Biochemist: What is the target?

Structural biologist: An IraD/Gp25-like domain-containing protein from Campylobacterota. The site is a helix lying beside an exposed strand edge.

Biochemist: We start from a 90-residue minibinder.

Target: MIVEVGGQLADSEGYIIDVAEEIRRVLVTRRGSIPMNPEYGSRLYELRDRTFDDETKLRAIEYTHEAIDMWVDRVRCERVRVEPHSTETFVIQVEVAPR

Starting binder: MRLTLKNADDIDDLDDDADEDDLEVEVEFELDGQSFTARAQRNDDGRVSGYAIDLDDPDSGEDAFVARGDTFLDVFLDLVRIIRRYLRNQ

Computed backbone of the complex, before any changes:
């Protein structure tokens, strides 16, 4: 899974990199896999073996939005783009703004 | 529930009478001559999540504007605000 982050963020490059890392971490972590915080993570892993059709794209958009809204307090997710990259890999591009 | 609006400025007329049995609301509207469809649903936690798609962009790299809030109206107003910013930056 490849995650790219953009949007209207603080003008510091370090801030943008830190936010992108937080978003990447929550999206790649399976919800339930962290014993001390089982709600942390995303449900994106549920989509790994599915055909890349419209329903799966919409679910990927919703699961991405949900995870960012819940765990990355500093930003509001405003746009999500999901594209296939290979047979079982997709690119998630998000645009965020300050909360 | 499904609504069609002539102009996104009319989205404030979206009333709160979506009843408790309506778990999903779909709205079509125009902004700056472009057509959008927006869909929102009430989640198990009681909050509303929605997305909007530009119907006139055939790129079909499926992307969506997204918003989350307490009511259907809040979500659709946020989607319109986000889309207006997007169109202004074109």
């Amino acid at each position: 899974m490849i995650v790219e982050v953009g949007g209207q963020l603080a003008d510091s490059e370090g801030y943008i990199i830190d936010v992108a890392e937080e978003i990447r971490r929550v999206l790649v972590t399976r919800r339930g896999s962290i014993p001390m915080n089982p709600e942390y993570g995303s449900r994106l892993y549920e989509l790994r073996d599915r055909t890349f059709d419209d329903e799966t794209k919409l679910r990927a958009i919703e699961y991405t939005h949900e995870a960012i809204d819940m765990w990355v307090d500093r930003v509001r997710c405003e746009r999500v783009r999901v594209e296939p990259h290979s047979t079982e890999t997709f690119v998630i591009q998000v645009e965020v703004a300050p909360r | 529930m499904r609504l069609t609006l002539k102009n996104a400025d009319d989205i404030d007329d979206l009333d709160d009478d979506a009843d408790e049995d309506d778990l999903e609301v779909e709205v079509e509207f125009e902004l700056d001559g472009q057509s959008f469809t927006a869909r929102a649903q009430r989640n198990d936690d009681g909050r509303v999540s929605g997305y909007a798609i530009d119907l006139d962009d055939p790129d079909s790299g499926e992307d969506a504007f997204v918003a989350r809030g307490d009511t259907f109206l809040d979500v659709f107003l946020d989607l319109v605000r986000i889309i207006r910013r997007y169109l202004r930056n074109q």

How do they meet?

Structural biologist: The binder's fifth strand pairs with target E78 to V82, beside the target helix spanning D54 to D69. The structures and binding effects are all computed, so they could be mistaken.

Biochemist: Each trial edits the working design, the best binder so far. Binder N43 has no steady contact, while V66 packs against target H65, C77, E78 and V80 and pairs backbones with E78. What do N43R and V66N do to binding?

Structural biologist: They weaken predicted binding greatly, leaving no reliable pose. Polar asparagine may suit valine's enclosed spot poorly, though N43R could contribute.

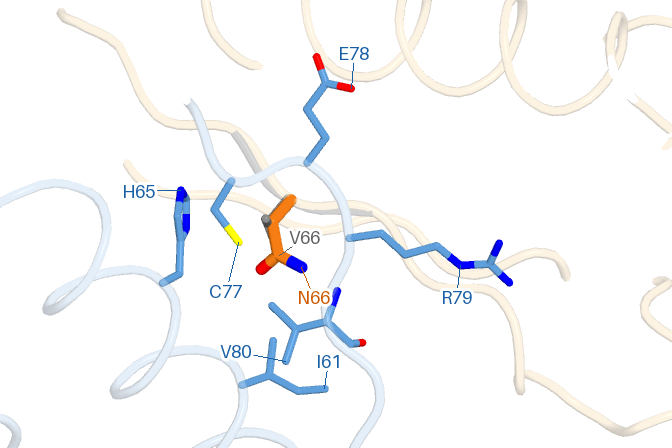
V66N overlaid on the earlier pose near target H65, C77, E78 and V80, with the old side chain gray, the new orange and target residues blue. These views use one predicted model apiece and draw its polar contacts as dashes; the discussion ignores those that don't recur across predictions.

Biochemist: Binder A67, on the pairing strand, grazes target H65. Rate A67V.

Structural biologist: Very harmful, most likely. No convincing complex is predicted. The contacts don't explain it; valine may crowd the binder's own fold.

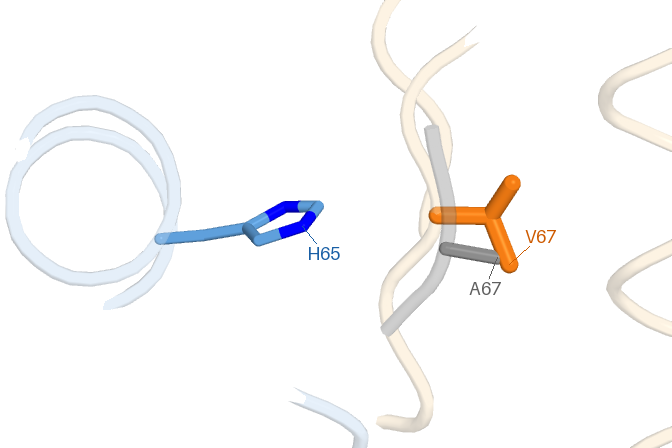
A67V beside target H65.

Biochemist: Binder S49, on the fourth strand, brushes target E62, and loop residue G61 has no steady partner. Would S49L with G61L leave binding unaffected?

Structural biologist: No, predicted binding drops and the pose becomes uncertain. Leucine may sit badly near the charged target E62, but the edits can't be separated.

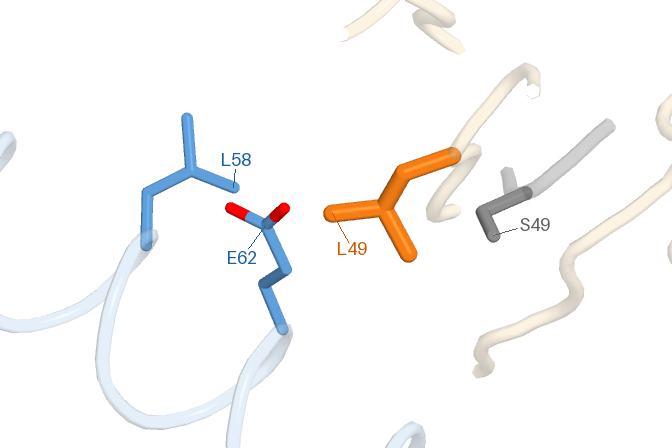
S49L near target L58 and E62.

Biochemist: Neither binder G61 nor D78, on the second helix, holds a steady contact. Is G61F with D78E harmful or helpful?

Structural biologist: Helpful, by prediction, and this becomes the working design. F61 rests against target D54, K57 and L58. Binder E78 forms a salt bridge with target R76, despite lying near the like-charged target E78, which gains a bridge to binder R81. Added buried surface and glutamate's longer reach could both matter.

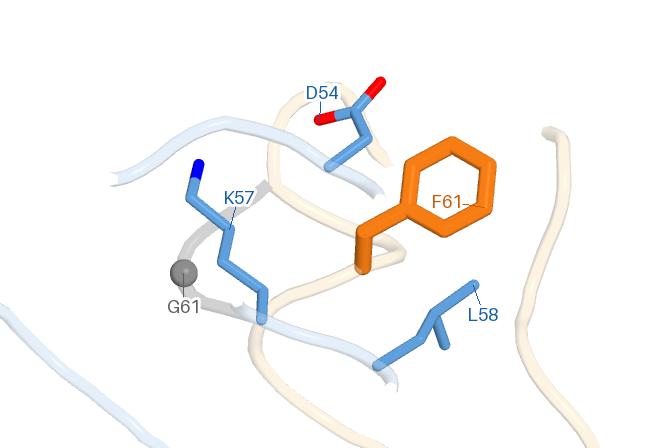
G61F with target D54, K57 and L58, the old binder overlaid on the new pose.

Biochemist: Binder Y51, on the fourth strand, contacts target L58. A64 touches target I61 and pairs backbones with V80. What do Y51F and A64T do?

Structural biologist: They weaken predicted binding sharply, with no dependable pose. Threonine's branch may crowd target I61, though the lost tyrosine hydroxyl could also count.

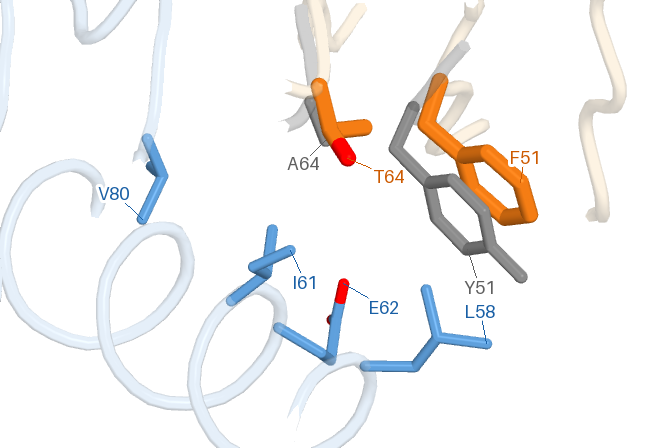
A64T and Y51F among target L58, I61, E62 and V80.

Biochemist: Binder D57 sits in a loop with no lasting target contact. Rate D57S.

Structural biologist: Beneficial, the prediction says, so it is carried forward. Serine makes no steady contact either, leaving the gain unexplained by the interface.

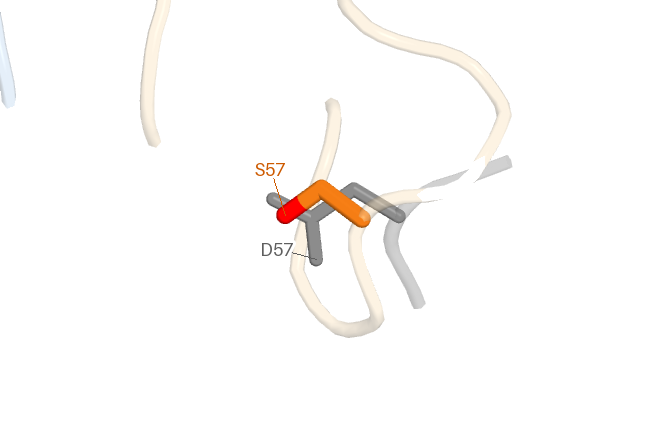
D57S, with no target residue close enough to draw.

Biochemist: Binder F65, on the pairing strand, lies against target R79. Is it true that F65E would leave binding unaffected?

Structural biologist: No, predicted binding plunges, and no trustworthy pose emerges. Glutamate could pair with arginine, but apparently that cannot replace the ring's packing.

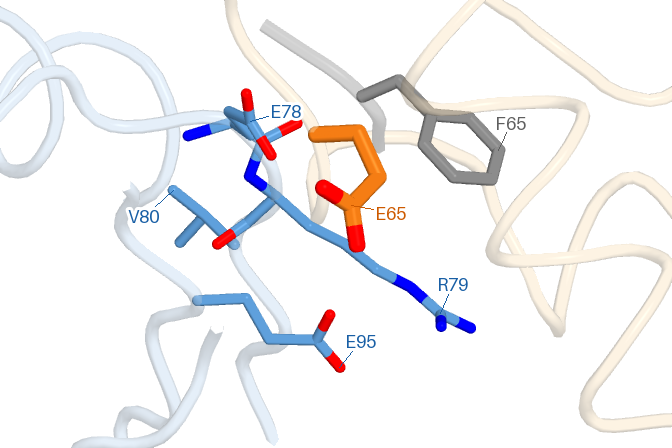
F65E overlaid on the earlier pose near target E78, R79, V80 and E95.

Biochemist: Is F65Q, at that same contact with target R79, harmful or helpful?

Structural biologist: Very harmful, apparently, again without a credible predicted pose. Since neutral glutamine also fares badly, losing the aromatic ring is a likelier cause than charge.

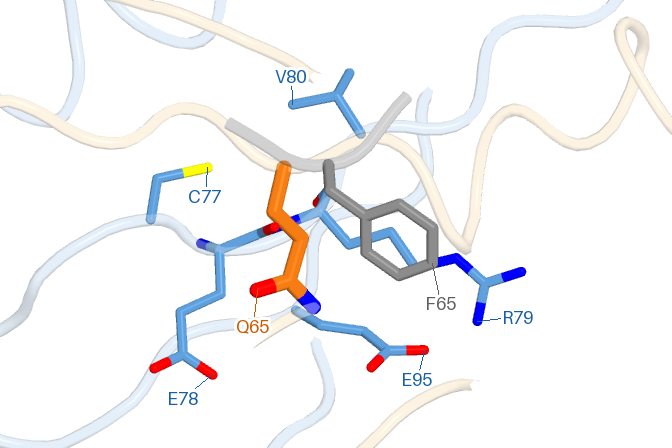
F65Q overlaid on the earlier pose near target E78, R79, V80 and E95.

Biochemist: Binder Y51 leans on target L58. What does Y51W do?

Structural biologist: Nothing notable; predicted binding holds steady. Tryptophan keeps that contact, and also touches and hydrogen-bonds to target E62. There seems to be room for a larger ring but no benefit, so tyrosine stays.

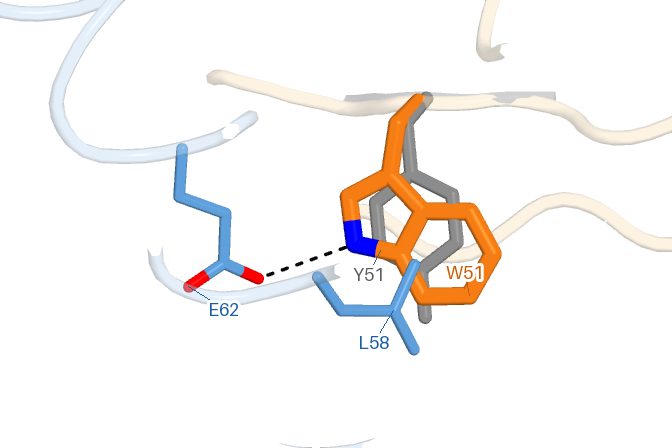
Y51W with target L58 and E62.

Biochemist: Binder A64 meets target I61 and V80. R68, farther along the strand, touches target H65 and forms a salt bridge with D69. Rate A64E with R68E.

Structural biologist: Very harmful, most likely; the predicted complex is unreliable. One glutamate would face hydrophobic target I61 and the other acidic D69. Either could be responsible.

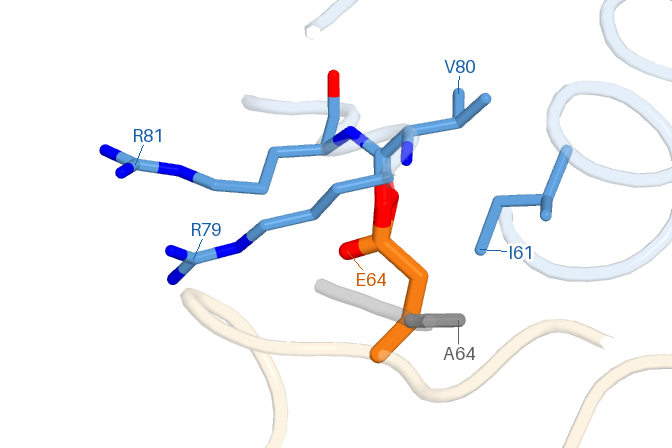
A64E near target I61, R79, V80 and R81.

Biochemist: Binder F61 covers target D54 and L58. Would F61Y leave binding unaffected?

Structural biologist: Yes, essentially, in the prediction. Tyrosine touches both plus target K57, while binder R85 picks up target Q8. The ring probably does the work, and phenylalanine stays.

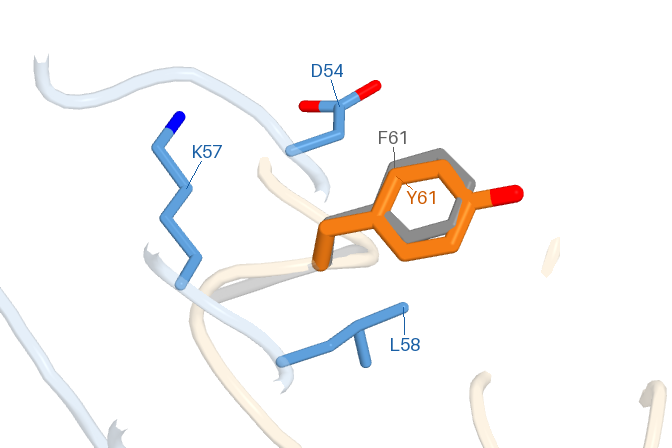
F61Y with target D54, K57 and L58.

Biochemist: Binder D63, on the pairing strand, bridges to target R79 and touches R81. Binder I82, on the second helix, contacts target E78. Is D63Y with I82R harmful or helpful?

Structural biologist: Severely harmful, by prediction, with no settled pose. Removing an acid and adding a base near the target's arginines may spoil the charge match, though neither edit is isolated.

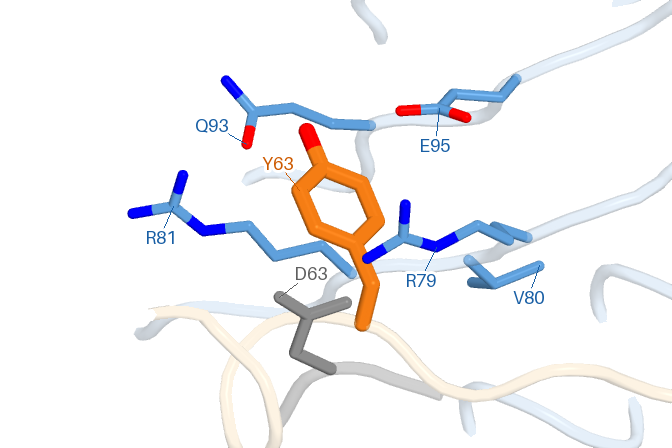
D63Y near target R79, V80, R81, Q93 and E95.

Biochemist: Back to binder F61, against target D54 and L58. What does F61P do?

Structural biologist: It weakens predicted binding greatly. Proline still touches both, but binder R81 loses its salt bridge to target E78. Proline offers less surface and may constrain the loop leading into the pairing strand.

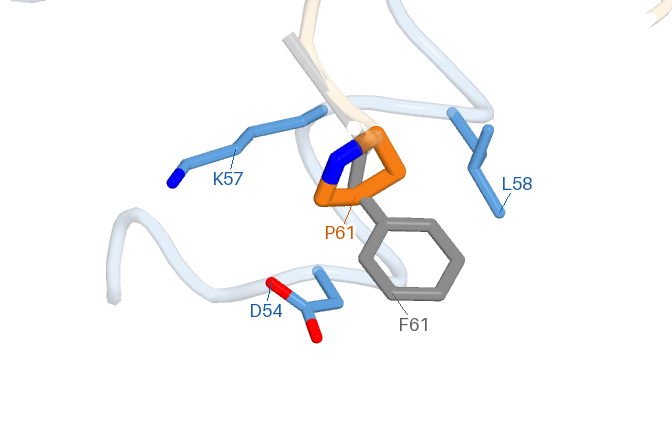
F61P with target D54, K57 and L58.

Biochemist: Binder Y51 contacts target L58. Binder E62, in the loop, packs and forms a salt bridge with target K57, and pairs backbones with V82. Rate Y51F with E62P.

Structural biologist: Very harmful, the prediction suggests. F51 keeps its contact, but P62 only skims target K57, losing the bridge and backbone bond. Binder F61 swings from target D54 and L58 to F52 and E83, and binder D59 bridges to target R81. Proline, lacking both charge and an amide hydrogen, is a plausible cause, but Y51F appears in two heavy losses and never alone.

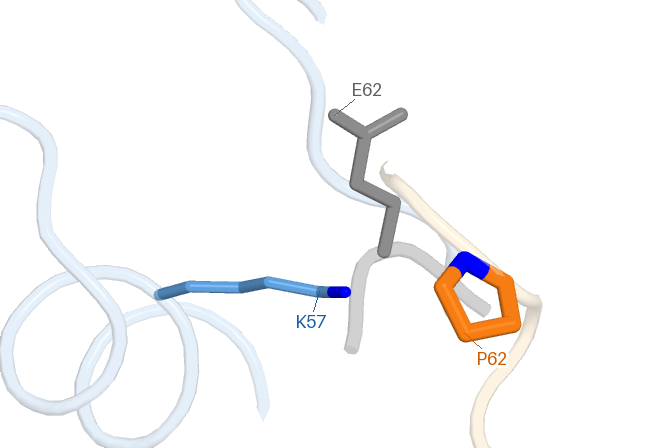
E62P beside target K57, the old binder overlaid on the new pose.

Biochemist: Binder R68 touches target H65 and bridges to D69. Is it true that R68S would leave binding unaffected?

Structural biologist: No, predicted binding rises, and serine joins the working design. It hydrogen-bonds to target D69, and binder Y51 now reaches target E62 too. A short side chain may let the strand settle closer, and exposed salt bridges often contribute little.

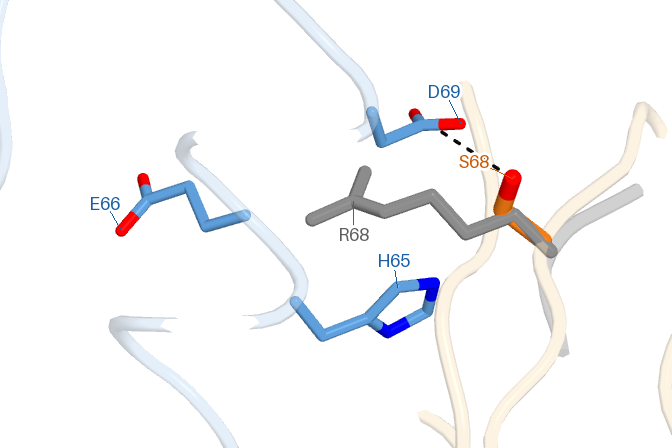
R68S near target H65, E66 and D69.

Biochemist: Binder E26, on the second strand, has no steady partner on the target. Is E26V harmful or helpful?

Structural biologist: Very harmful, apparently, and the predicted pose shifts. Valine finds no steady partner either, so the contacts don't reveal why.

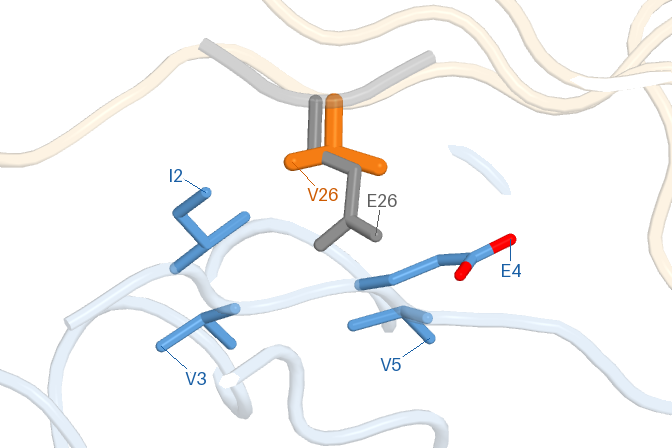
E26V near target I2, V3, E4 and V5, the old binder overlaid on the new pose.

Biochemist: Binder D15, in a loop, and F76, on the second helix, both lack steady target contacts. What do D15P and F76L do?

Structural biologist: Nothing notable to predicted binding, so they aren't kept. Neither engages the target, which may explain the tolerance. Binder R47 comes near the like-charged target R99.

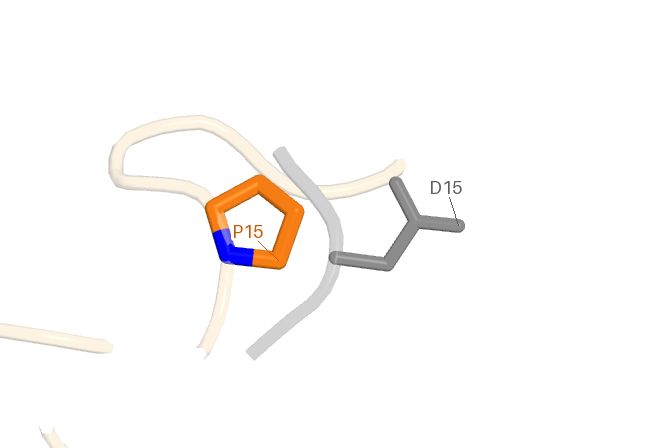
D15P, the old binder overlaid on the new pose, with no target residue close enough to draw.

Biochemist: Binder E28, on the second strand, makes no steady contact. Rate E28T.

Structural biologist: Neutral, most likely, and it isn't adopted. Threonine suits strands and gains no predicted contact. Binder R47 again approaches target R99 without evident cost.

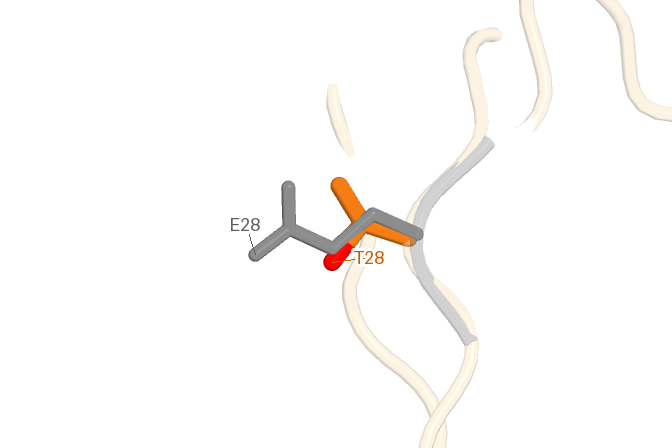
E28T, with no target residue close enough to draw.

Biochemist: Binder A64 touches target I61 and pairs with V80, while F72, on the second helix, has no steady contact. Would A64I with F72L leave binding unaffected?

Structural biologist: No, predicted binding falls steeply. I64 keeps both interactions, but binder Y51 loses target E62, and binder R47 nears target R99. Isoleucine may wedge the partners apart, or F72L may loosen the binder's core.

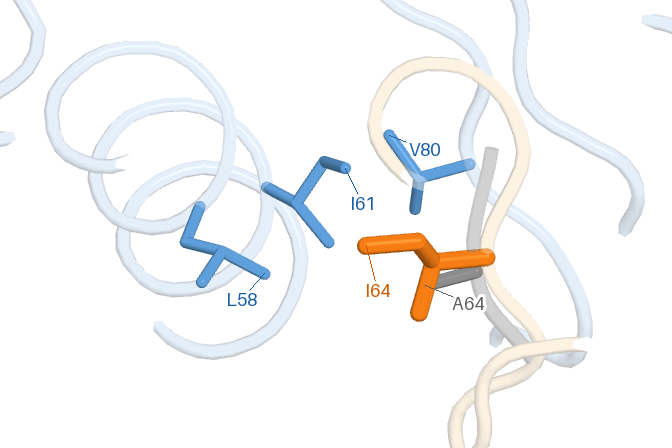
A64I among target L58, I61 and V80.

Biochemist: Which design is best overall?

Structural biologist: The one carrying D57S, G61F, R68S and D78E. It has a confident modelled interface and is predicted to bind far better than the start.

Final binder: MRLTLKNADDIDDLDDDADEDDLEVEVEFELDGQSFTARAQRNDDGRVSGYAIDLDSPDSFEDAFVASGDTFLDVFLELVRIIRRYLRNQ

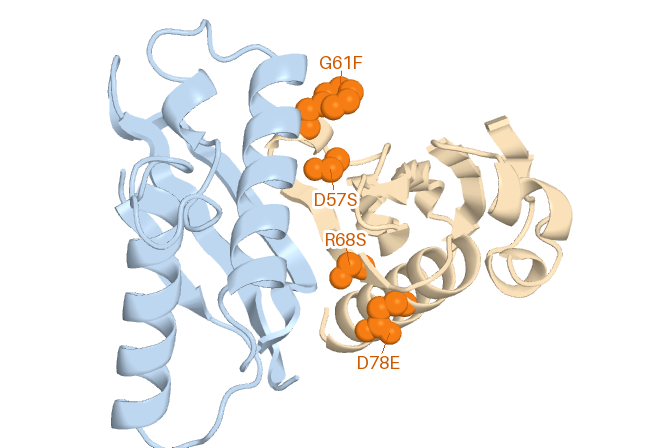
The final complex, target pale blue and binder pale orange, with side chains changed from the start as orange spheres.

Biochemist: So what does this target want?

Structural biologist: The predictions favor backbone pairing from binder E62, A64 and V66 to target V82, V80 and E78. They favor aromatic rings at binder 51 and 61 against target L58, and at 65 against target R79. At binder 68, serine does better than arginine opposite target D69.

The best design also matches charges: binder E62 with target K57, D63 with target R79, E78 with target R76, and R85 with target E78. Binder I82 and Y86 add packing against target E78 and R79.

In the binder, the predictions argue against proline at 61, glutamate or glutamine at 65, and valine at 26 or 67. They also suggest keeping 64 small and 66 hydrophobic, keeping the acid at 63 and avoiding proline at 62, though that evidence comes only from paired edits.